Client: The target is the DUF1659 domain-containing protein from Dialister sp. CAG:486.

Target sequence: MAIQNKLVDMKLQIRVEDTSTGETKVKNLNFTRIKCAATNDELYAAANAIAALQSRPLSGIRTVATGDLADAG

Starting binder: QVYPDFDKSEPSFETLKNKIREFAKLNEGSKSAKLKVINLIKLLFKVFPSSDSKKERIKEGEEFLNKMKKENKDFTEKDFEEMEKVLESQ

The predicted pose of the binder on its target:
């Protein structure tokens, strides 16, 4: 209760299947400077919307959050 | 099929905005493409801050929407009002 996790950075990672080499490989599209207050629903929807702008099938959506642990005072 | 593919590195927020404009222009006349663009722009306003200042974020968002308005004939005034409402609520 006294110790809080304050988010200070958020990245959205959109994973797509790339078959350009003849094999299926996962490529990551990394978007930084994501609003820390963005909800999981908003991030999931945004990732799907961005993936729809490109031809490679979506294989995963990942968030990377960095938080500072601090006393609530 | 339109392929506004991104760099393999970390795409910038400006790069994404440019790809949206390109996608919208290449797909002028498509109702489904228009709806995808509107949805994506609304989500970008909710998710991607381009500036820590709310005043600057609104200014940048309005500039982006003005470019869309100049470049595309598919969007109605109602479409832009919808996107501006989201922008101002952030």
């Amino acid at each position: 209760m006294a110790i809080q996790n304050k988010l200070v950075d958020m990245k959205l990672q959109i994973r797509v299947e790339d078959t350009s080499t003849g094999e299926t490989k996962v490529k990551n599209l990394n978007f930084t400077r994501i609003k820390c207050a963005a909800t999981n629903d908003e991030l999931y929807a945004a990732a799907n919307a961005i993936a729809a702008l490109q031809s490679r099938p979506l294989s995963g959506i990942r968030t990377v959050a960095t938080g500072d642990l601090a006393d609530a005072g | 099929q339109v392929y506004p593919d991104f760099d393999k590195s970390e795409p910038s927020f400006e790069t994404l905005k440019n790809k949206i404009r390109e996608f919208a222009k290449l797909n002028e006349g498509s109702k489904s493409a228009k709806l995808k663009v509107i949805n994506l722009i609304k989500l970008l306003f909710k998710v991607f801050p381009s500036s820590d200042s709310k005043k600057e974020r609104i200014k940048e968002g309005e500039e982006f929407l003005n470019k869309m308005k100049k470049e595309n004939k598919d969007f109605t005034e109602k479409d832009f009002e919808e996107m501006e409402k989201v922008l101002e609520s952030q």

Consultant: All structures and binding effects here are model predictions, so experiments might show something different.

Client: Tell me plainly whether mutating the binder with p.Asp5Glu, p.Asp7Asn, p.Asn39Ser and p.Gln90Ser helps or harms binding.

Consultant: Neither, really, in the predictions. Unlike Asp5, the longer Glu5 hydrogen-bonds to the target's Ser55 and forms a salt bridge with its Arg56. Ser90 bonds to the backbone of target Lys35, while positions 7 and 39 lose marginal contacts. The starting design remains the incumbent.

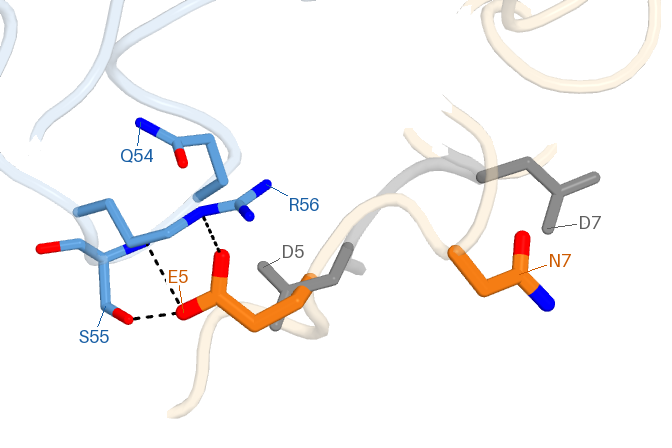
The binder's p.Asp5Glu and p.Asp7Asn by target Gln54, Ser55 and Arg56, with old side chains gray, new ones orange and target residues blue. Each close-up shows one of several predicted models, with close polar atoms joined by dashes; the text counts only contacts that most of the models share.

Client: Is p.Phe48Met deleterious to binding?

Consultant: No, it is predicted to be neutral, and is not kept. In this binder loop, Phe48 rests against the target's Phe31, Ile34 and Ile50. Methionine, also hydrophobic, retains the first two, so the ring seems dispensable.

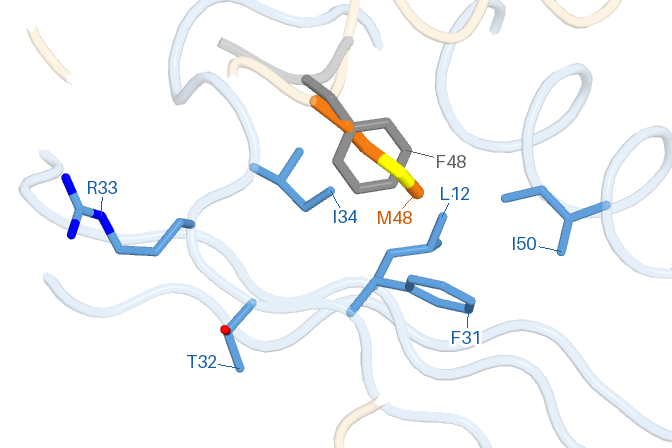
The p.Phe48Met mutation with target Phe31, Ile34, Ile50 and their neighbors.

Client: In which direction does p.Leu16Arg push binding?

Consultant: Steeply downward in the model, so it is discarded. Leu16, in the binder's first helix, sits against target Phe31 and Ile50. With arginine, no reliable complex emerges, probably because burying a charge among greasy side chains is costly.

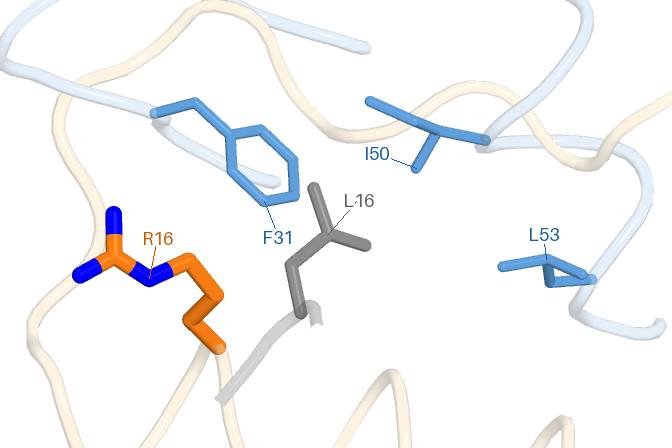
The p.Leu16Arg variant laid onto the earlier pose, with target Phe31, Ile50 and Leu53.

Client: Is p.Gln90Asn harmful or helpful to the complex?

Consultant: Neither; the prediction is roughly neutral. The binder's last residue goes from grazing target Lys35 to hydrogen-bonding with its backbone, but a bond at a presumably mobile terminus may be worth little. The incumbent stays.

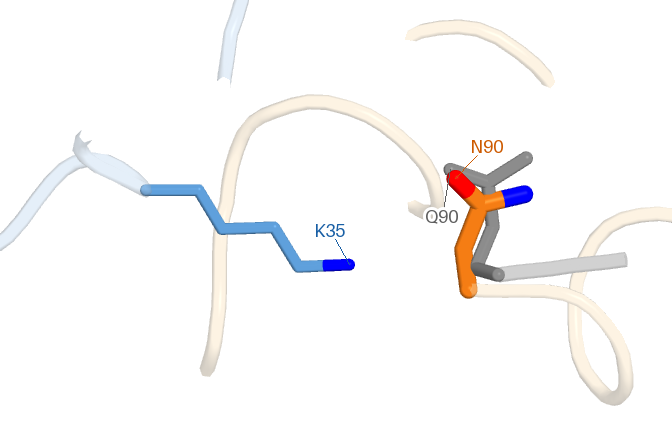
The p.Gln90Asn mutation beside target Lys35.

Client: True or false: the p.Lys46Arg variant binds less tightly than the incumbent.

Consultant: False; predicted binding is roughly equal. Lys46, in the binder's second helix, brushes target Lys35 and Glu42. Arginine keeps the charge and adds a hydrogen bond to that Lys35's backbone, without earning a place.

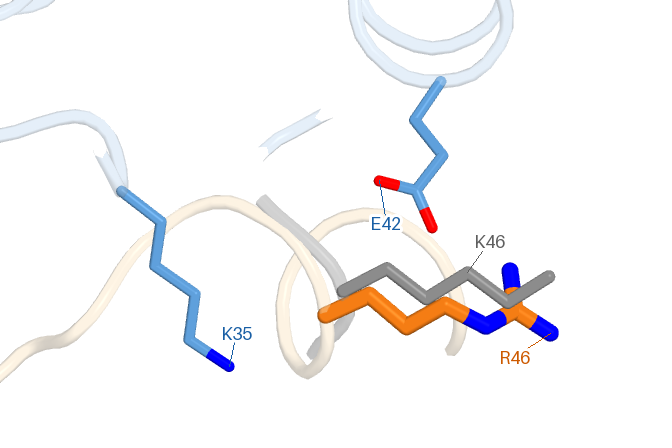
The p.Lys46Arg mutation with target Lys35 and Glu42.

Client: Does p.Lys8Glu improve complementarity at the interface?

Consultant: Yes, predicted binding improves, and this becomes the incumbent. Lys8, in the binder's opening loop, has no stable contact, and Glu8 only skims target Leu29. Binder Pro49 also picks up target Arg33. These contacts explain little, but removing a positive charge near target Lys27 may ease repulsion.

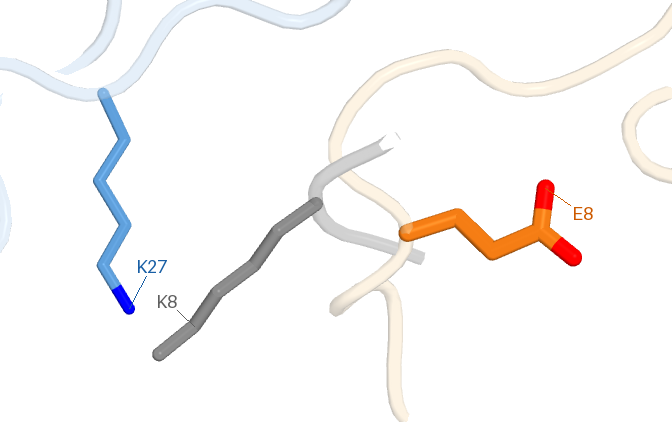
The p.Lys8Glu mutation near target Lys27.

Client: Do p.Tyr3Leu, p.Phe13Trp, p.Phe23Val and p.Pro49Phe together help or harm?

Consultant: Neither, by prediction, so none is kept. Leu3 gives up tyrosine's contacts with target Leu53, Gln54 and Ser55, whereas Phe49 gains backbone hydrogen bonds with target Arg33. Val23 still meets target Leu53, and position 13 stays disengaged. Gains and losses may cancel.

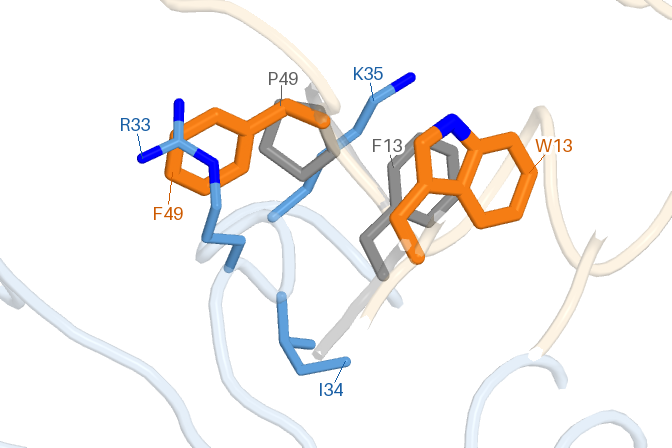
The p.Pro49Phe and p.Phe13Trp mutations with target Arg33, Ile34 and Lys35.

Client: Is p.Glu8Gln deleterious?

Consultant: No, it is computed to be neutral, and Glu8 stays. Both residues just graze target Leu29. Since uncharged glutamine does as well, the earlier gain probably owes more to losing lysine than to acquiring a negative charge.

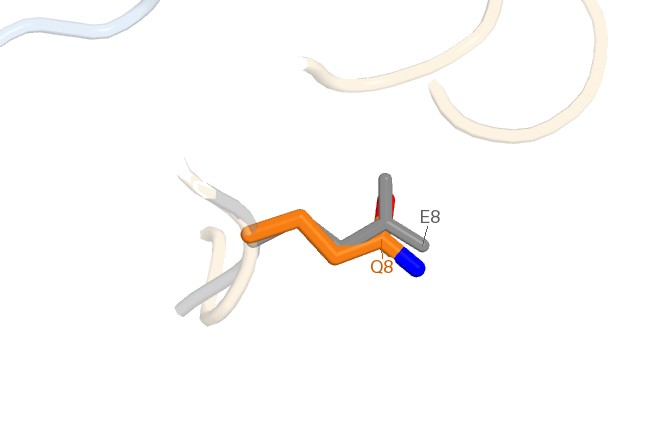
The p.Glu8Gln mutation, with no target residue close enough to draw.

Client: Which way do p.Tyr3Ile, p.Glu10Ser, p.Leu16Asp and p.Leu40Ile push binding?

Consultant: Far downward in the predictions, with no trustworthy pose, so all are dropped. In the incumbent, Tyr3 covers target residues 53 to 55, Glu10 lightly touches target Asn30 and Thr32, and Leu40, in the second helix, meets target Ala49, Ile50 and Leu53. Asp16 is my suspect, again putting charge against target Phe31 and Ile50, but it is not isolated.

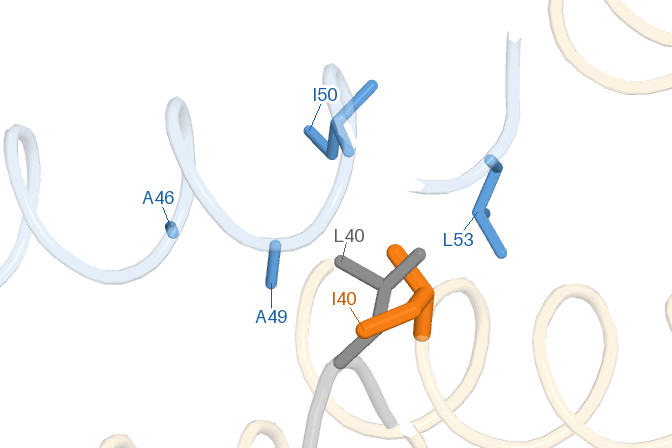
The p.Leu40Ile mutation with target Ala46, Ala49, Ile50 and Leu53.

Client: Is p.Leu16Ile harmful or helpful?

Consultant: Neither; it is modelled as about neutral, and Leu16 stays. Isoleucine keeps target Phe31, though it loses Ile50. The site apparently tolerates a new shape of similar size and greasiness.

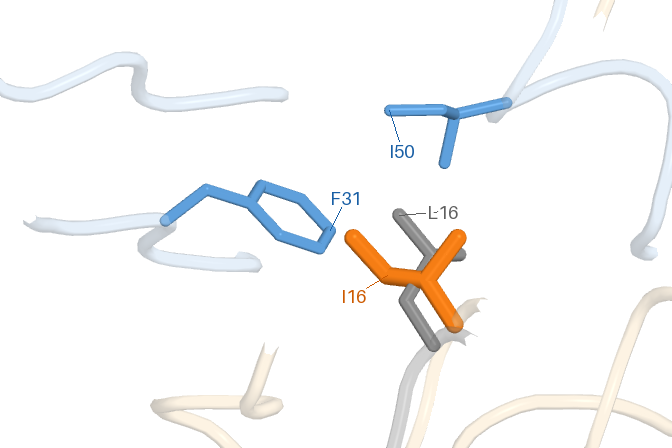
The p.Leu16Ile mutation with target Phe31 and Ile50.

Client: True or false: the p.Ile20Phe variant binds less tightly than the incumbent.

Consultant: True, it is predicted to bind less tightly, and is rejected. Either side chain on this first helix contacts target Leu53, but binder Tyr3 now loses target Ser55, and binder Phe6 loses target Phe31. The larger ring may nudge the opening loop out of place.

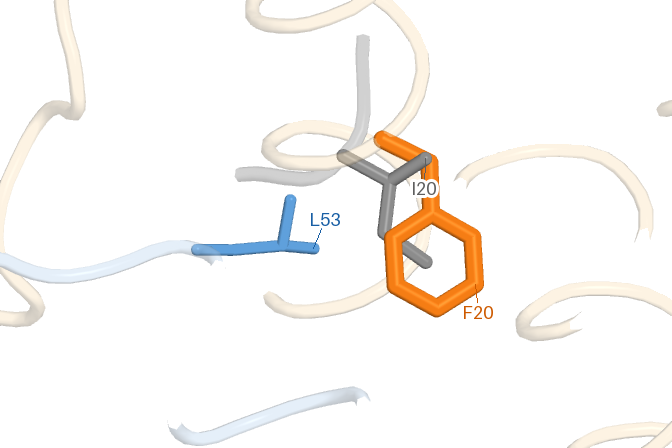
The p.Ile20Phe mutation beside target Leu53.

Client: Do p.Leu16Ala, p.Phe23Ile, p.Leu40Tyr and p.Ser51Met improve complementarity?

Consultant: No, predicted binding worsens, so the incumbent stands. Ala16 no longer reaches target Phe31 or Ile50, and Tyr40 also loses that Ile50. Ile23 retains target Leu53, and position 51 still skims target Arg33. Thinner hydrophobic packing is a plausible cause, though no single mutation can be blamed.

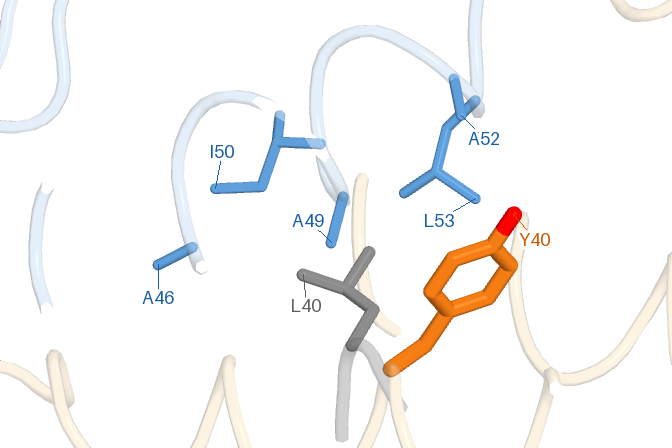
The p.Leu40Tyr mutation with target Ala49, Ile50, Leu53 and their neighbors.

Client: Plainly, does p.Pro4Phe help or harm?

Consultant: It helps, the predictions say, and is carried forward. Pro4 hardly reaches target Leu53. Phe4 lies against the target's Leu53 and Gln54 and makes backbone-to-backbone hydrogen bonds with its Leu53 and Ser55. Proline lacks an amide hydrogen, so replacing it may let the loop pair with the target.

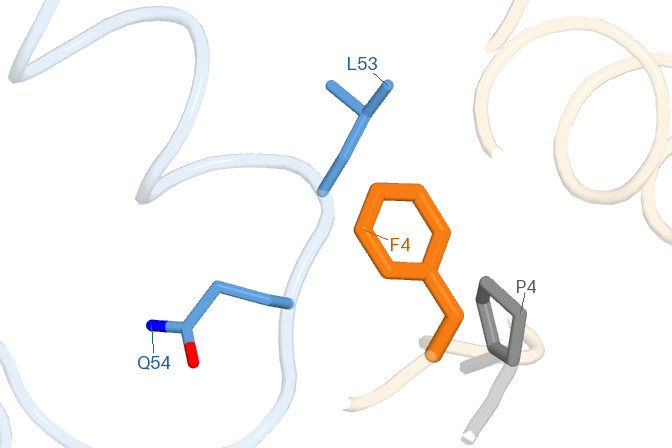
The p.Pro4Phe mutation with target Leu53 and Gln54.

Client: Is the combination of p.Phe4Val, p.Phe48Met, p.Ser50Glu and p.Glu63Asp deleterious?

Consultant: No; it is predicted to be advantageous, and all four enter the incumbent. Val4 keeps the packing and backbone bond with target Leu53. Met48 leaves target Phe31 and Ile34, while binder Phe13 takes up that Ile34. Glu50 trades serine's bond with target Arg33 for contact with Lys35, a plausible charge match. Position 63, in the third helix, stays clear of the target. The credit cannot be divided.

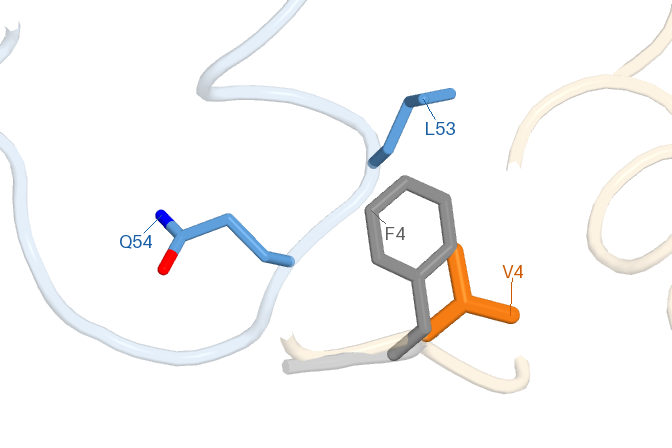
The p.Phe4Val mutation with target Leu53 and Gln54.

Client: In which direction do p.Tyr3Phe, p.Leu16Ala, p.Ile20Leu and p.Phe23Leu move binding?

Consultant: Sharply downward, as modelled, and they are set aside. Phe3 keeps target Leu53 but loses Gln54 and Ser55. Ala16 loses target Ile50 and scarcely reaches Phe31. Positions 20 and 23 hold similar contacts, while binder Val4 slips off target Leu53. Both variants containing Ala16 suffer, suggesting a need for bulk there, though other mutations accompany it each time.

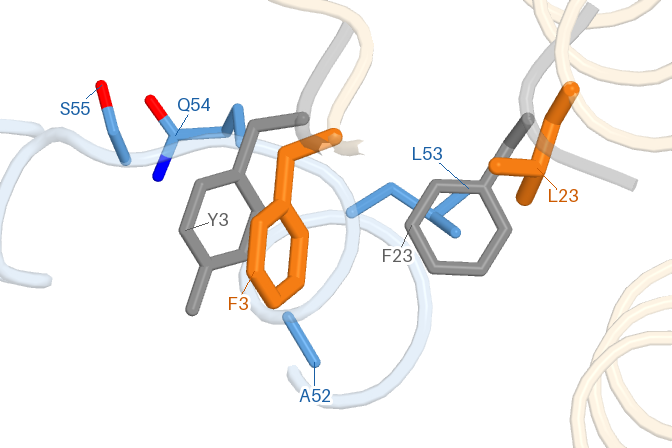
The p.Tyr3Phe and p.Phe23Leu mutations with target Ala52, Leu53, Gln54 and Ser55.

Client: Is p.Ser9Lys harmful or helpful?

Consultant: Harmful, by prediction, so Ser9 stays. Serine in this loop hydrogen-bonds with Asn30 on the target's strand, including backbone to backbone. Lysine makes no lasting contact, and binder Asp5 loses its bonds to target Ser55. The loop seems to shift, and a new salt bridge from binder Glu8 to target Arg56 does not compensate.

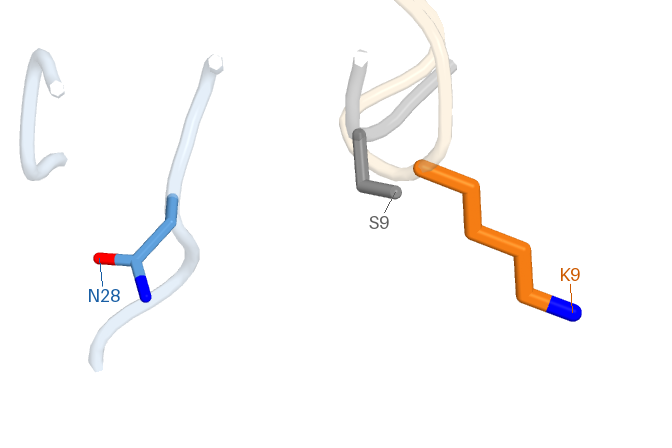
The p.Ser9Lys mutation near target Asn28.

Client: True or false: the variant with p.Glu8Lys, p.Lys36Arg, p.Leu40Phe and p.Lys46Leu binds less tightly than the incumbent.

Consultant: True, predicted binding is much weaker, and it is rejected. Arg36 gains a bond to target Ala52's backbone, and Phe40 keeps leucine's partners. But Leu46 loosens the contact with target Glu42, and binder Phe6 and Phe13 lose target Phe31 and Ile34, respectively. Lys8 still skims target Leu29 but undoes an earlier gain. Charge and crowding could both contribute.

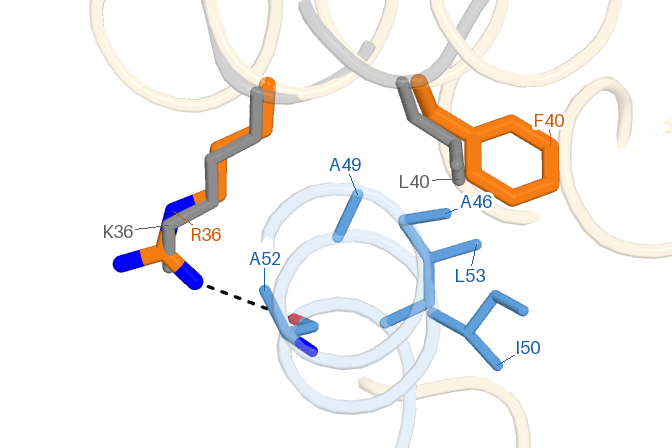
The p.Leu40Phe and p.Lys36Arg mutations with target Ala49, Ile50, Ala52 and Leu53.

Client: Which design is best overall?

Consultant: The one carrying p.Pro4Val, p.Lys8Glu, p.Phe48Met, p.Ser50Glu and p.Glu63Asp. It is predicted to bind far better than the start, with a confidently modelled interface.

Final binder: QVYVDFDESEPSFETLKNKIREFAKLNEGSKSAKLKVINLIKLLFKVMPESDSKKERIKEGEDFLNKMKKENKDFTEKDFEEMEKVLESQ

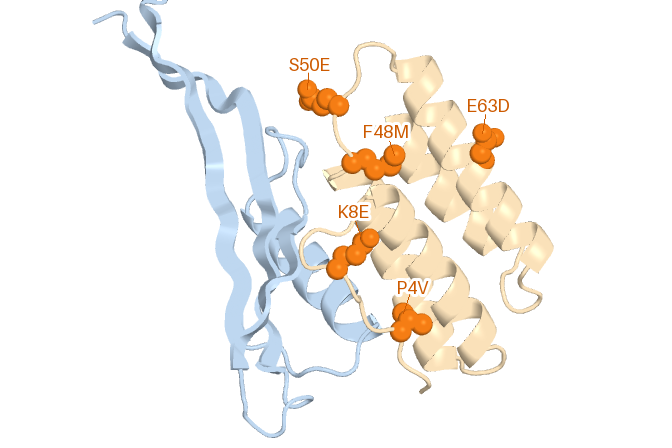
The final complex, with the target pale blue, the binder pale orange and side chains that differ from the start as orange spheres.

Client: What does this target want from a binder?

Consultant: The predictions favor hydrophobic cover for the target's Phe31, Ile50 and Leu53, supplied by binder Phe6, Leu16, Phe23 and Leu40. Position 16 suits leucine or isoleucine. Binder Leu43 and Val47 extend the cover around target Ala46, and Val47 pairs with the backbone of target Lys35.

They also favor an opening loop that hugs the target: a hydrophobic residue such as valine or phenylalanine at binder position 4, bonding to target Leu53's backbone, Asp5 by target Ser55, and Ser9 against target Asn30. Binder position 8 does best with glutamate or glutamine.

In the binder, they disfavor charge at 16, proline at 4, lysine at 8 or 9 and phenylalanine at 20. Alanine at 16 and aromatic rings at 40 are suspect, though seen only in combinations. Extra hydrogen bonds from positions 46 and 90 bring no predicted gain.